Scientist: What is the target, and where is its site?

Colleague: It is the ribonuclease P protein component from Eubacteriales. The site spans strands, loops and helices, with hydrophobic and basic side chains. All structures and binding outcomes here are computed, not measured.

Scientist: The target sequence is: MAKTFSLKKANRLRKNRDFQIVYHRGRSQGSPLMALIARKSRYGYRVGFTCGKKVGNSVTRNRARRLMKENFRLMQGRIVGNWDMVFVGRAPIRDADFKAVGQSMEKLLLKAGIFK

The starting 92-residue minibinder is: DELKELAEKAEKAADDFKEAIKKKKSKEELLKALKKAAGYTEKAMKSKILADIADAAFTPIEDSFKEDDYDDDKAEEFADTIDFLISLIKNQ

Computed backbone of the complex, before any changes:
Amino acid sequence: MAKTFSLKKANRLRKNRDFQIVYHRGRSQGSPLMALIARKSRYGYRVGFTCGKKVGNSVTRNRARRLMKENFRLMQGRIVGNWDMVFVGRAPIRDADFKAVGQSMEKLLLKAGIFK
Amino acid sequence: DELKELAEKAEKAADDFKEAIKKKKSKEELLKALKKAAGYTEKAMKSKILADIADAAFTPIEDSFKEDDYDDDKAEEFADTIDFLISLIKNQ
Repeated sequence: MAKTFSLKKANRLRKNRDFQIVYHRGRSQGSPLMALIARKSRYGYRVGFTCGKKVGNSVTRNRARRLMKENFRLMQGRIVGNWDMVFVGRAPIRDADFKAVGQSMEKLLLKAGIFK
Repeated sequence: DELKELAEKAEKAADDFKEAIKKKKSKEELLKALKKAAGYTEKAMKSKILADIADAAFTPIEDSFKEDDYDDDKAEEFADTIDFLISLIKNQ
């Protein structure tokens, strides 16, 4: 049961090169809390979560990545199609709670055509 | 114009960082060169999203120096990351 709701390794962007390809060839959608860069892929979907020092120190950045990851994990079943995606946290995300991050993420995924 | 000047400075600073890696400069010298490259690279981006991407890419490199977690394998990865970011500037 827990495994069917997890964000599996096969659905994670892990290599620096894979992030770079998304940044180069993907299309971006922006919001105050985060940006989504996404490109179509061949099989399935993969997602990465990043943020830089403008968001805060390492503790703050880890919390932001965790909030993005956990929100995506719960809504991943709504993905339509095959996508490589990167979410980049922006400075205001440091003050956001779980719900606000999720609302922002859902809106970006709808705007990108990843959610229907 | 101003973005072109910043892009040229970013490329120069990136080259200086890569040269410092080749010459096995001190950790302090490498960090100084890295911060200079990061600053110009972020300012040279046309959009805030691109600047945020650059910030996110540089941050793990800076953390590696702060945590004394730097070695030759990471030096090559950091150089590749900087080359990629310069490529983003040129293609924006």

The first mutant is p.Lys48Thr + p.Ile49Leu + p.Asp80Asn. In binder helix 3, Lys48 grazes target Arg90 and Ile49 rests on Ser28 and Ala35; in helix 4, Asp80 grazes target Gln20. How is the predicted favourability of binding affected?

Colleague: It goes down, so the start remains the running best. Thr48 hydrogen-bonds to target Arg90, Leu49 shifts to Gly30, Ala35 and Arg90, and Asn80 stays peripheral. These contacts don't explain the decline.

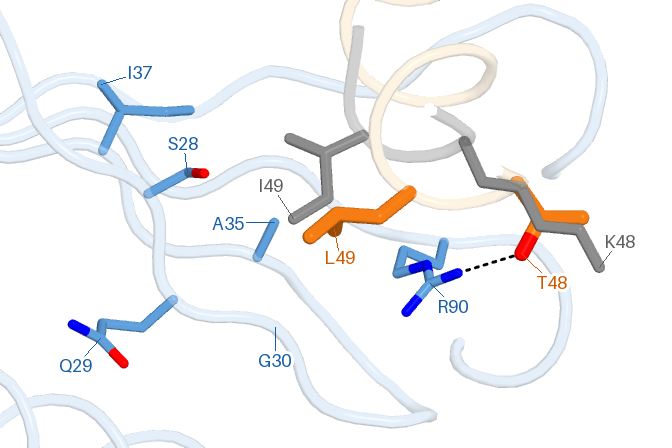
Binder changes p.Ile49Leu + p.Lys48Thr (old side chains gray, new orange) beside target Ser28, Gly30, Ala35 and Arg90 (blue). Each close-up shows one of several predicted models, with close polar atoms joined by dashes; a bond that most other predictions lack is treated as absent in the text.

Scientist: Binder Asp63 salt-bridges target Arg61, Ala75 has no steady contact, and Asn91 brushes target His24. Would p.Asp63Gln + p.Ala75Lys + p.Asn91Lys hurt binding?

Colleague: No, it's predicted to help, and this becomes the running best. Gln63 gives up the bridge, but Lys91, in helix 4, hydrogen-bonds to the target's His24 backbone. That may anchor the helix end, though no change is isolated.

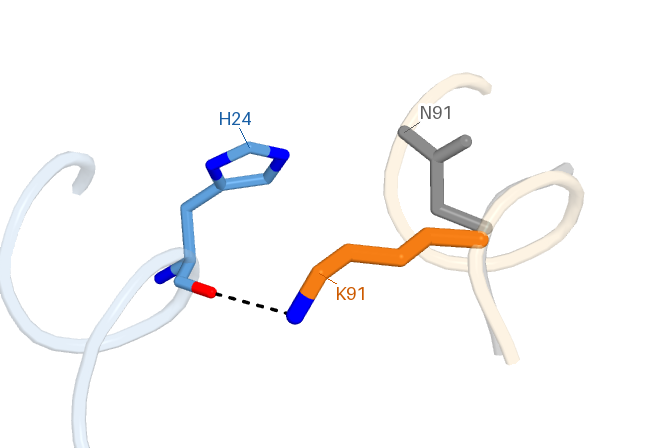
Binder change p.Asn91Lys beside target His24.

Scientist: Binder Thr59 lies against target Gly52, Lys53 and Arg61, hydrogen-bonding to Lys53's backbone; binder Glu77 skims Asn16. Could p.Thr59Glu + p.Glu77His cost some grip?

Colleague: Yes, the predicted grip loosens greatly. Glu59 salt-bridges target Arg61 but loses the backbone bond, and His77 has no steady partner. A flexible charge may be a poor substitute for threonine's short-range hydrogen bond.

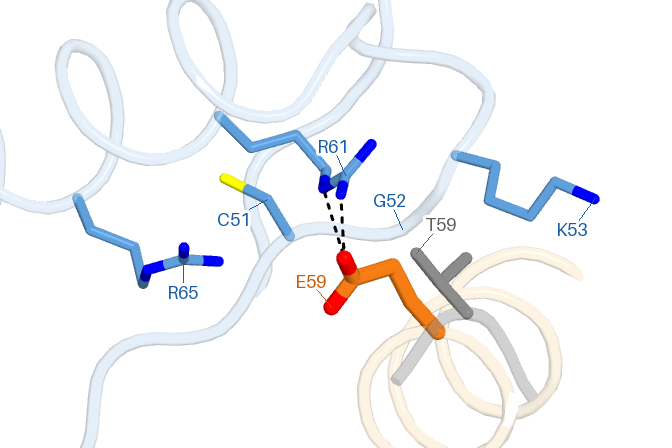
Binder change p.Thr59Glu beside target Gly52, Lys53 and Arg61.

Scientist: Binder Gln63 brushes target Ser58 and Arg61, and Glu77 skims target Asn16. Is p.Gln63Leu + p.Glu77Ile likely to make the binder stickier?

Colleague: No, it's predicted to be far less sticky. Ile77 settles against target Asn16, while Leu63 hardly reaches Arg61. Greasy side chains probably suit these polar neighbours poorly.

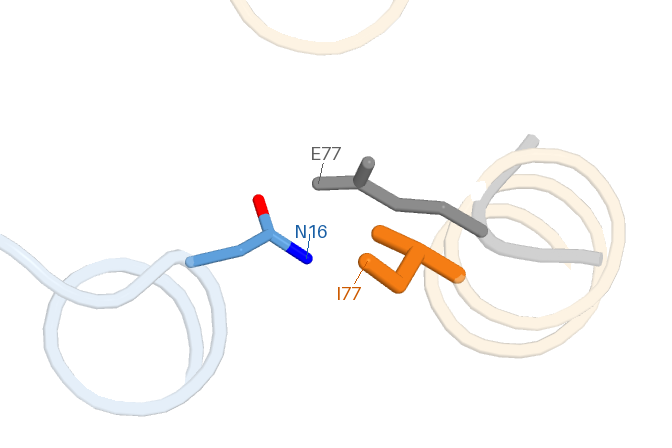
Binder change p.Glu77Ile beside target Asn16.

Scientist: Binder Ala51 grazes target Lys54, Glu62 salt-bridges target Lys53, and Lys91 holds the His24 backbone. How does p.Ala51Met + p.Glu62Pro + p.Lys91Ala affect the favourability of binding?

Colleague: It drops sharply in the prediction. Met51 adds no contact, and both the bridge and the backbone bond vanish. Proline may also distort helix 3.

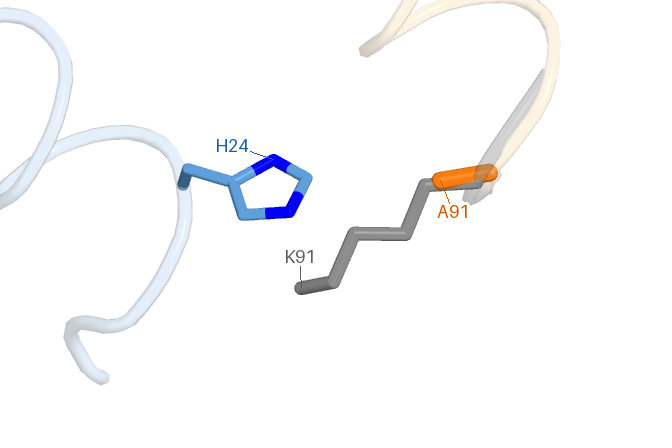
Binder change p.Lys91Ala beside target His24.

Scientist: Binder Glu42, in helix 2, salt-bridges target Lys54. Ile49 rests on target Ser28 and Ala35, and Ala56 on Thr50 and Cys51. Would p.Glu42Met + p.Ile49Glu + p.Ala56Val hurt binding?

Colleague: Yes, it's predicted to hurt badly, leaving no reliable bound arrangement to inspect. A removed bridge, a buried charge at 49 and crowding at 56 are all possible causes.

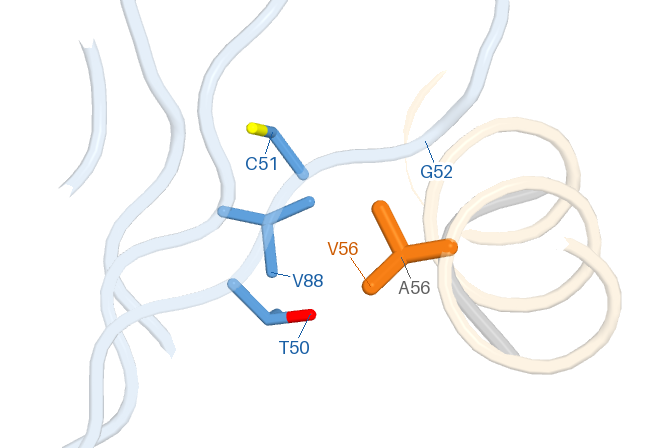
Binder change p.Ala56Val, overlaid on the earlier pose, near target Thr50, Cys51 and Val88.

Scientist: Along from Ile49, binder Ile53 contacts target Tyr23 and Ile37, and Asp55 hydrogen-bonds to the target backbone at Lys53 and Lys54. Could p.Ile49Leu + p.Ile53Ala + p.Asp55Ser cost some grip?

Colleague: Yes, the modelled grip loosens greatly, and the binder's placement becomes uncertain. Alanine may leave a hydrophobic cavity, and serine may hold that backbone less well.

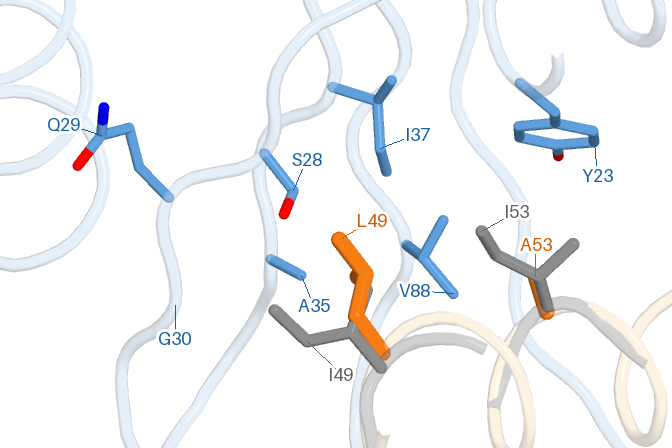
Binder changes p.Ile49Leu + p.Ile53Ala, overlaid on the earlier pose, near target Tyr23, Ala35 and Ile37.

Scientist: Binder Asp55 also nestles against target Gly52 and Lys54. Is p.Asp55Glu alone likely to make the binder stickier?

Colleague: No, it's predicted to be less sticky. Glu55 keeps the backbone bond to target Lys54 but loses that to Lys53, and binder Glu42 loses its bridge. The charge is unchanged, so length probably matters.

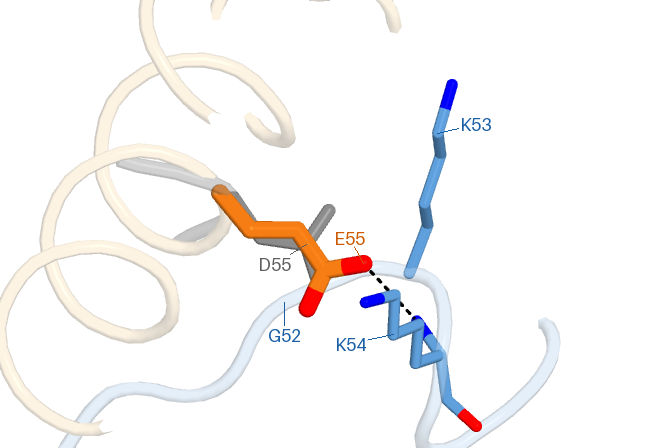
Binder change p.Asp55Glu beside target Gly52, Lys53 and Lys54.

Scientist: Binder Lys48 and Asp80 only graze target Arg90 and Gln20, respectively. How does p.Lys48Asp + p.Asp80Ile affect the favourability of binding?

Colleague: It goes up in the prediction, making this the running best. Asp48 salt-bridges target Arg90, Ile80 has no steady contact, and binder Glu77 gains a hydrogen bond to Asn16. Turning repulsion into attraction at 48 is a plausible reason, though Ile80 could contribute.

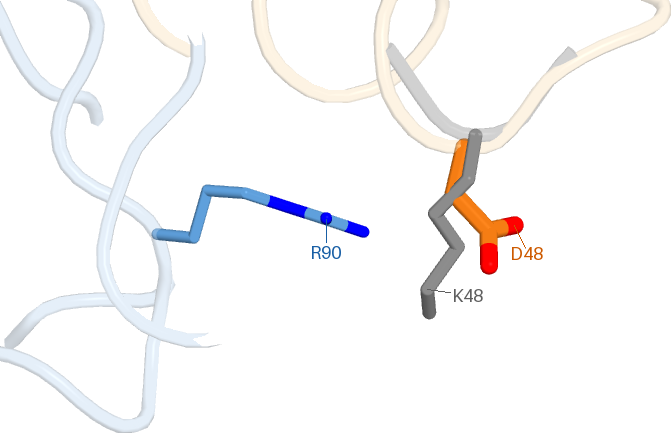
Binder change p.Lys48Asp beside target Arg90.

Scientist: Binder Ala57, in helix 3, makes no lasting target contact. Would p.Ala57Gln hurt binding?

Colleague: No, it's predicted to help, and it joins the running best. Gln57 hydrogen-bonds to target Asn16 and Gln20 and leans on Tyr23. Binder Thr81 gains a bond to Gln20, although Glu77's bond and some packing against target His24 go. Glutamine seems to reach polar partners across a gap that alanine cannot span.

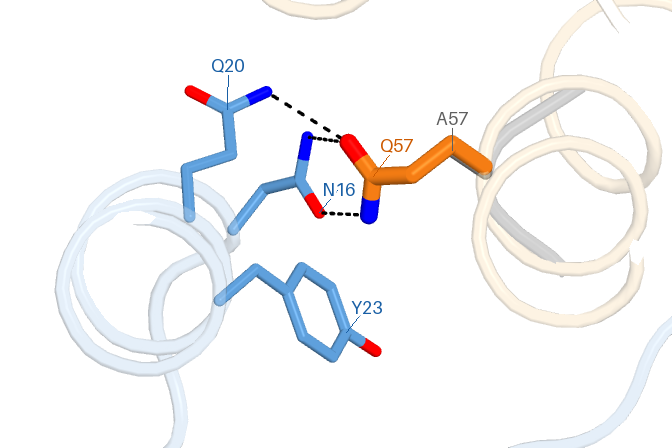
Binder change p.Ala57Gln beside target Asn16, Gln20 and Tyr23.

Scientist: Binder Asp52 salt-bridges target Lys54 and Arg90, and Ala56 sits on target Thr50 and Cys51. Could p.Asp52Ile + p.Ala56Tyr cost some grip?

Colleague: Yes, the predicted grip loosens greatly. Ile52 trades the bridges for contact with target Cys51, Gly52 and Val88, while Tyr56 keeps only Thr50. Binder Ile53 leaves target Ile37, suggesting that the added bulk displaces the helix.

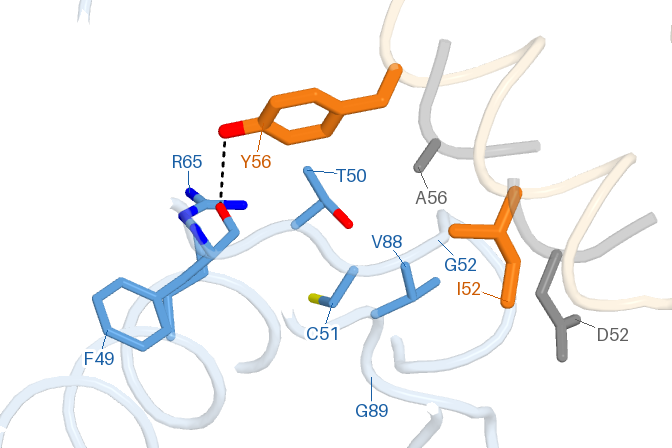
Binder changes p.Asp52Ile + p.Ala56Tyr beside target Thr50, Cys51, Gly52 and Val88.

Scientist: Binder Asp52 has those bridges, and Phe84, in helix 4, lies against target Gln20 and Tyr23. Is p.Asp52Glu + p.Phe84Tyr likely to make the binder stickier?

Colleague: No, it's expected to be less sticky. Glu52 bridges only target Arg90; Tyr84 hydrogen-bonds to the target's Gln20 backbone but leaves Tyr23. Either lost contact could be responsible.

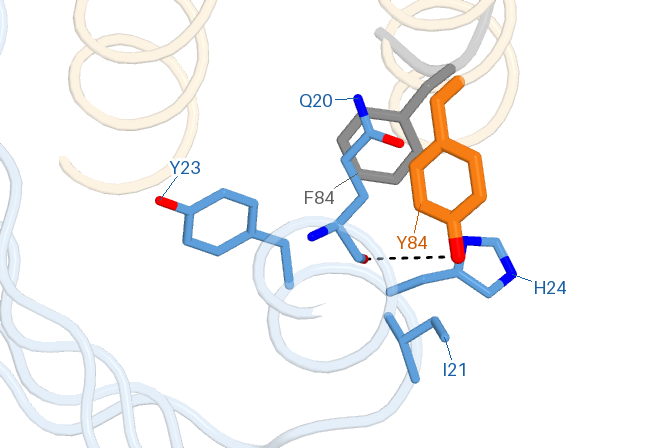
Binder change p.Phe84Tyr beside target Gln20, Tyr23 and His24.

Scientist: Binder Asp55 and Thr59 both hydrogen-bond to the target's Lys53 backbone. How does p.Asp55Ser + p.Thr59Glu affect the favourability of binding?

Colleague: It's predicted to go down. Ser55 keeps that bond but loses the one to target Lys54, and Glu59 again swaps its own for an Arg61 bridge. Lys54 also loses its bridges to binder Glu42 and Asp52. The original pair probably fits this backbone better.

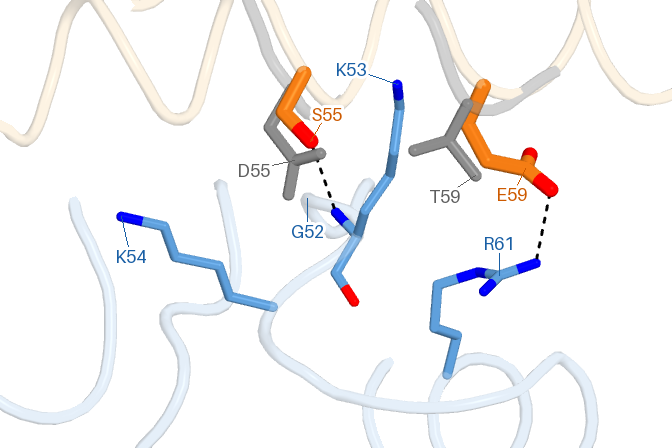
Binder changes p.Asp55Ser + p.Thr59Glu beside target Lys53, Lys54 and Arg61.

Scientist: Binder Ala56 sits on target Thr50 and Cys51, and Gln63 brushes target Arg61. Would p.Ala56Asp + p.Gln63Glu hurt binding?

Colleague: Yes, it's predicted to hurt, even though Asp56 hydrogen-bonds to target Tyr23 and Thr50, and Glu63 bridges target Arg61. Stripping water from a charge at 56 may cost more than those bonds repay.

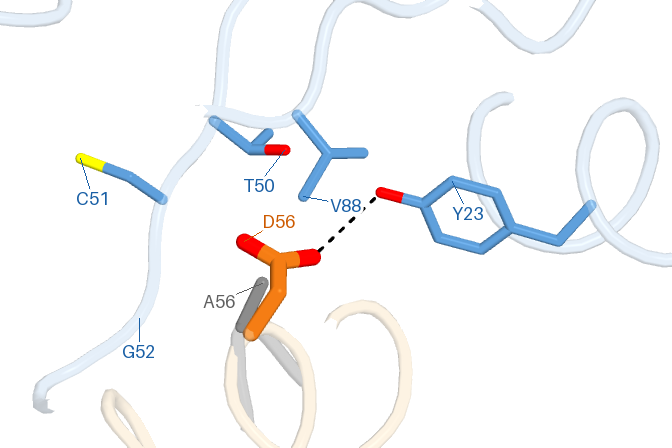
Binder change p.Ala56Asp beside target Tyr23, Thr50 and Cys51.

Scientist: Binder Asp52 pairs with target Lys54 and Arg90, Glu62 with Lys53, and Phe84 contacts target Gln20 and Tyr23. Could p.Asp52Trp + p.Glu62Val + p.Phe84Gln cost some grip?

Colleague: Yes, the computed grip is much looser. Trp52 lies on target Ala35 and Arg90, Val62 loses contact, and Gln84 shifts from target Tyr23 to His24. The lost salt bridges and aromatic packing probably outweigh the gains.

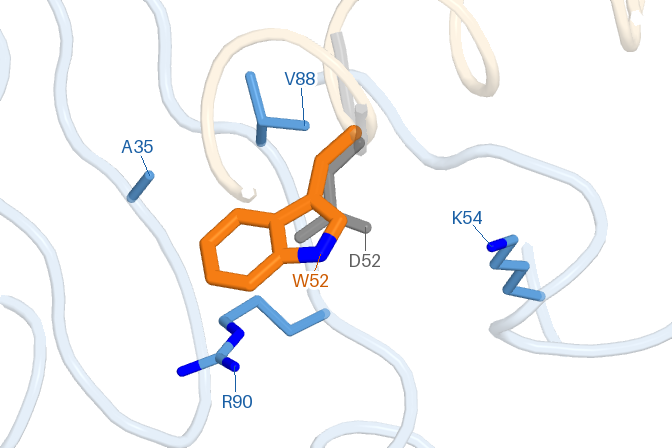
Binder change p.Asp52Trp beside target Ala35, Lys54 and Arg90.

Scientist: With binder Phe84 against target Gln20 and Tyr23, is p.Phe84Pro alone likely to make the binder stickier?

Colleague: No, it's predicted to be far less sticky. Pro84 touches target Gln20 and its backbone bonds to His24, but it misses Tyr23. Binder Gln57 and Thr81 lose their bonds to target Asn16 and Gln20, respectively. Besides removing the aromatic ring, proline may bend helix 4.

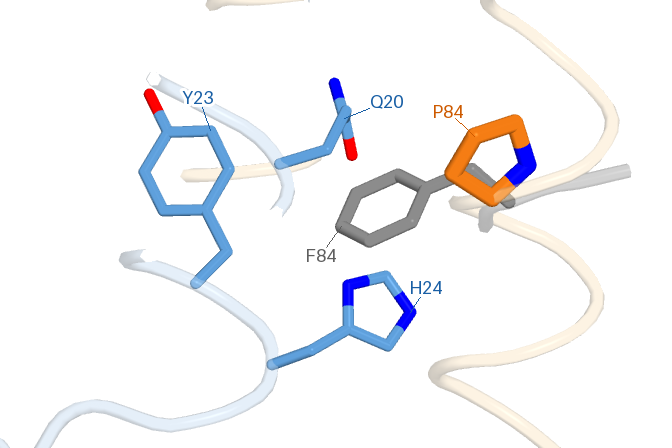
Binder change p.Phe84Pro beside target Gln20, Tyr23 and His24.

Scientist: Which design is best overall?

Colleague: The one carrying p.Lys48Asp + p.Ala57Gln + p.Asp63Gln + p.Ala75Lys + p.Asp80Ile + p.Asn91Lys. It is predicted to bind far better than the start, with a confidently modelled interface.

Its sequence is: DELKELAEKAEKAADDFKEAIKKKKSKEELLKALKKAAGYTEKAMKSDILADIADAQFTPIEQSFKEDDYDDDKKEEFAITIDFLISLIKKQ

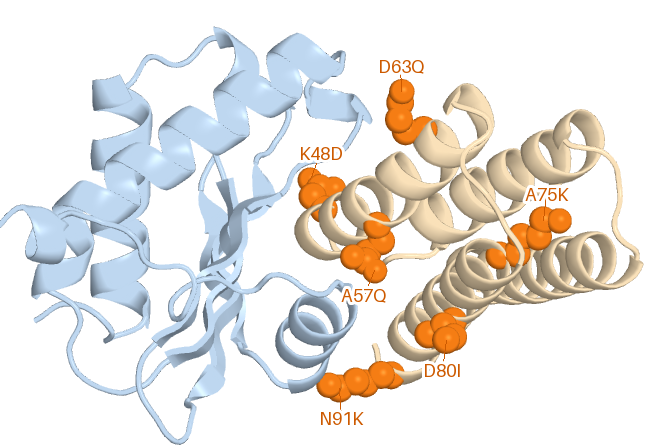
The final complex, with the target pale blue, the binder pale orange and side chains that differ from the start as orange spheres.

Scientist: What does this target want from a binder?

Colleague: The predictions favour acidic residues at binder positions 42, 48, 52 and 62, facing target Lys53, Lys54 and Arg90, and short hydrogen-bonding side chains, Asp55 and Thr59, against the target backbone. Binder Ile49, Ile53 and a small Ala56 supply hydrophobic packing. Binder Gln57 and Thr81 offer polar groups to target Asn16 and Gln20, Phe84 sets a ring against target Tyr23, and Lys91 reaches the target's His24 backbone.

They disfavour lengthening Asp55 and putting proline at 84. Less certainly, because those changes come in combinations, they disfavour bulk or charge at 56, glutamate at 59, and hydrophobic replacements for the bridging acids.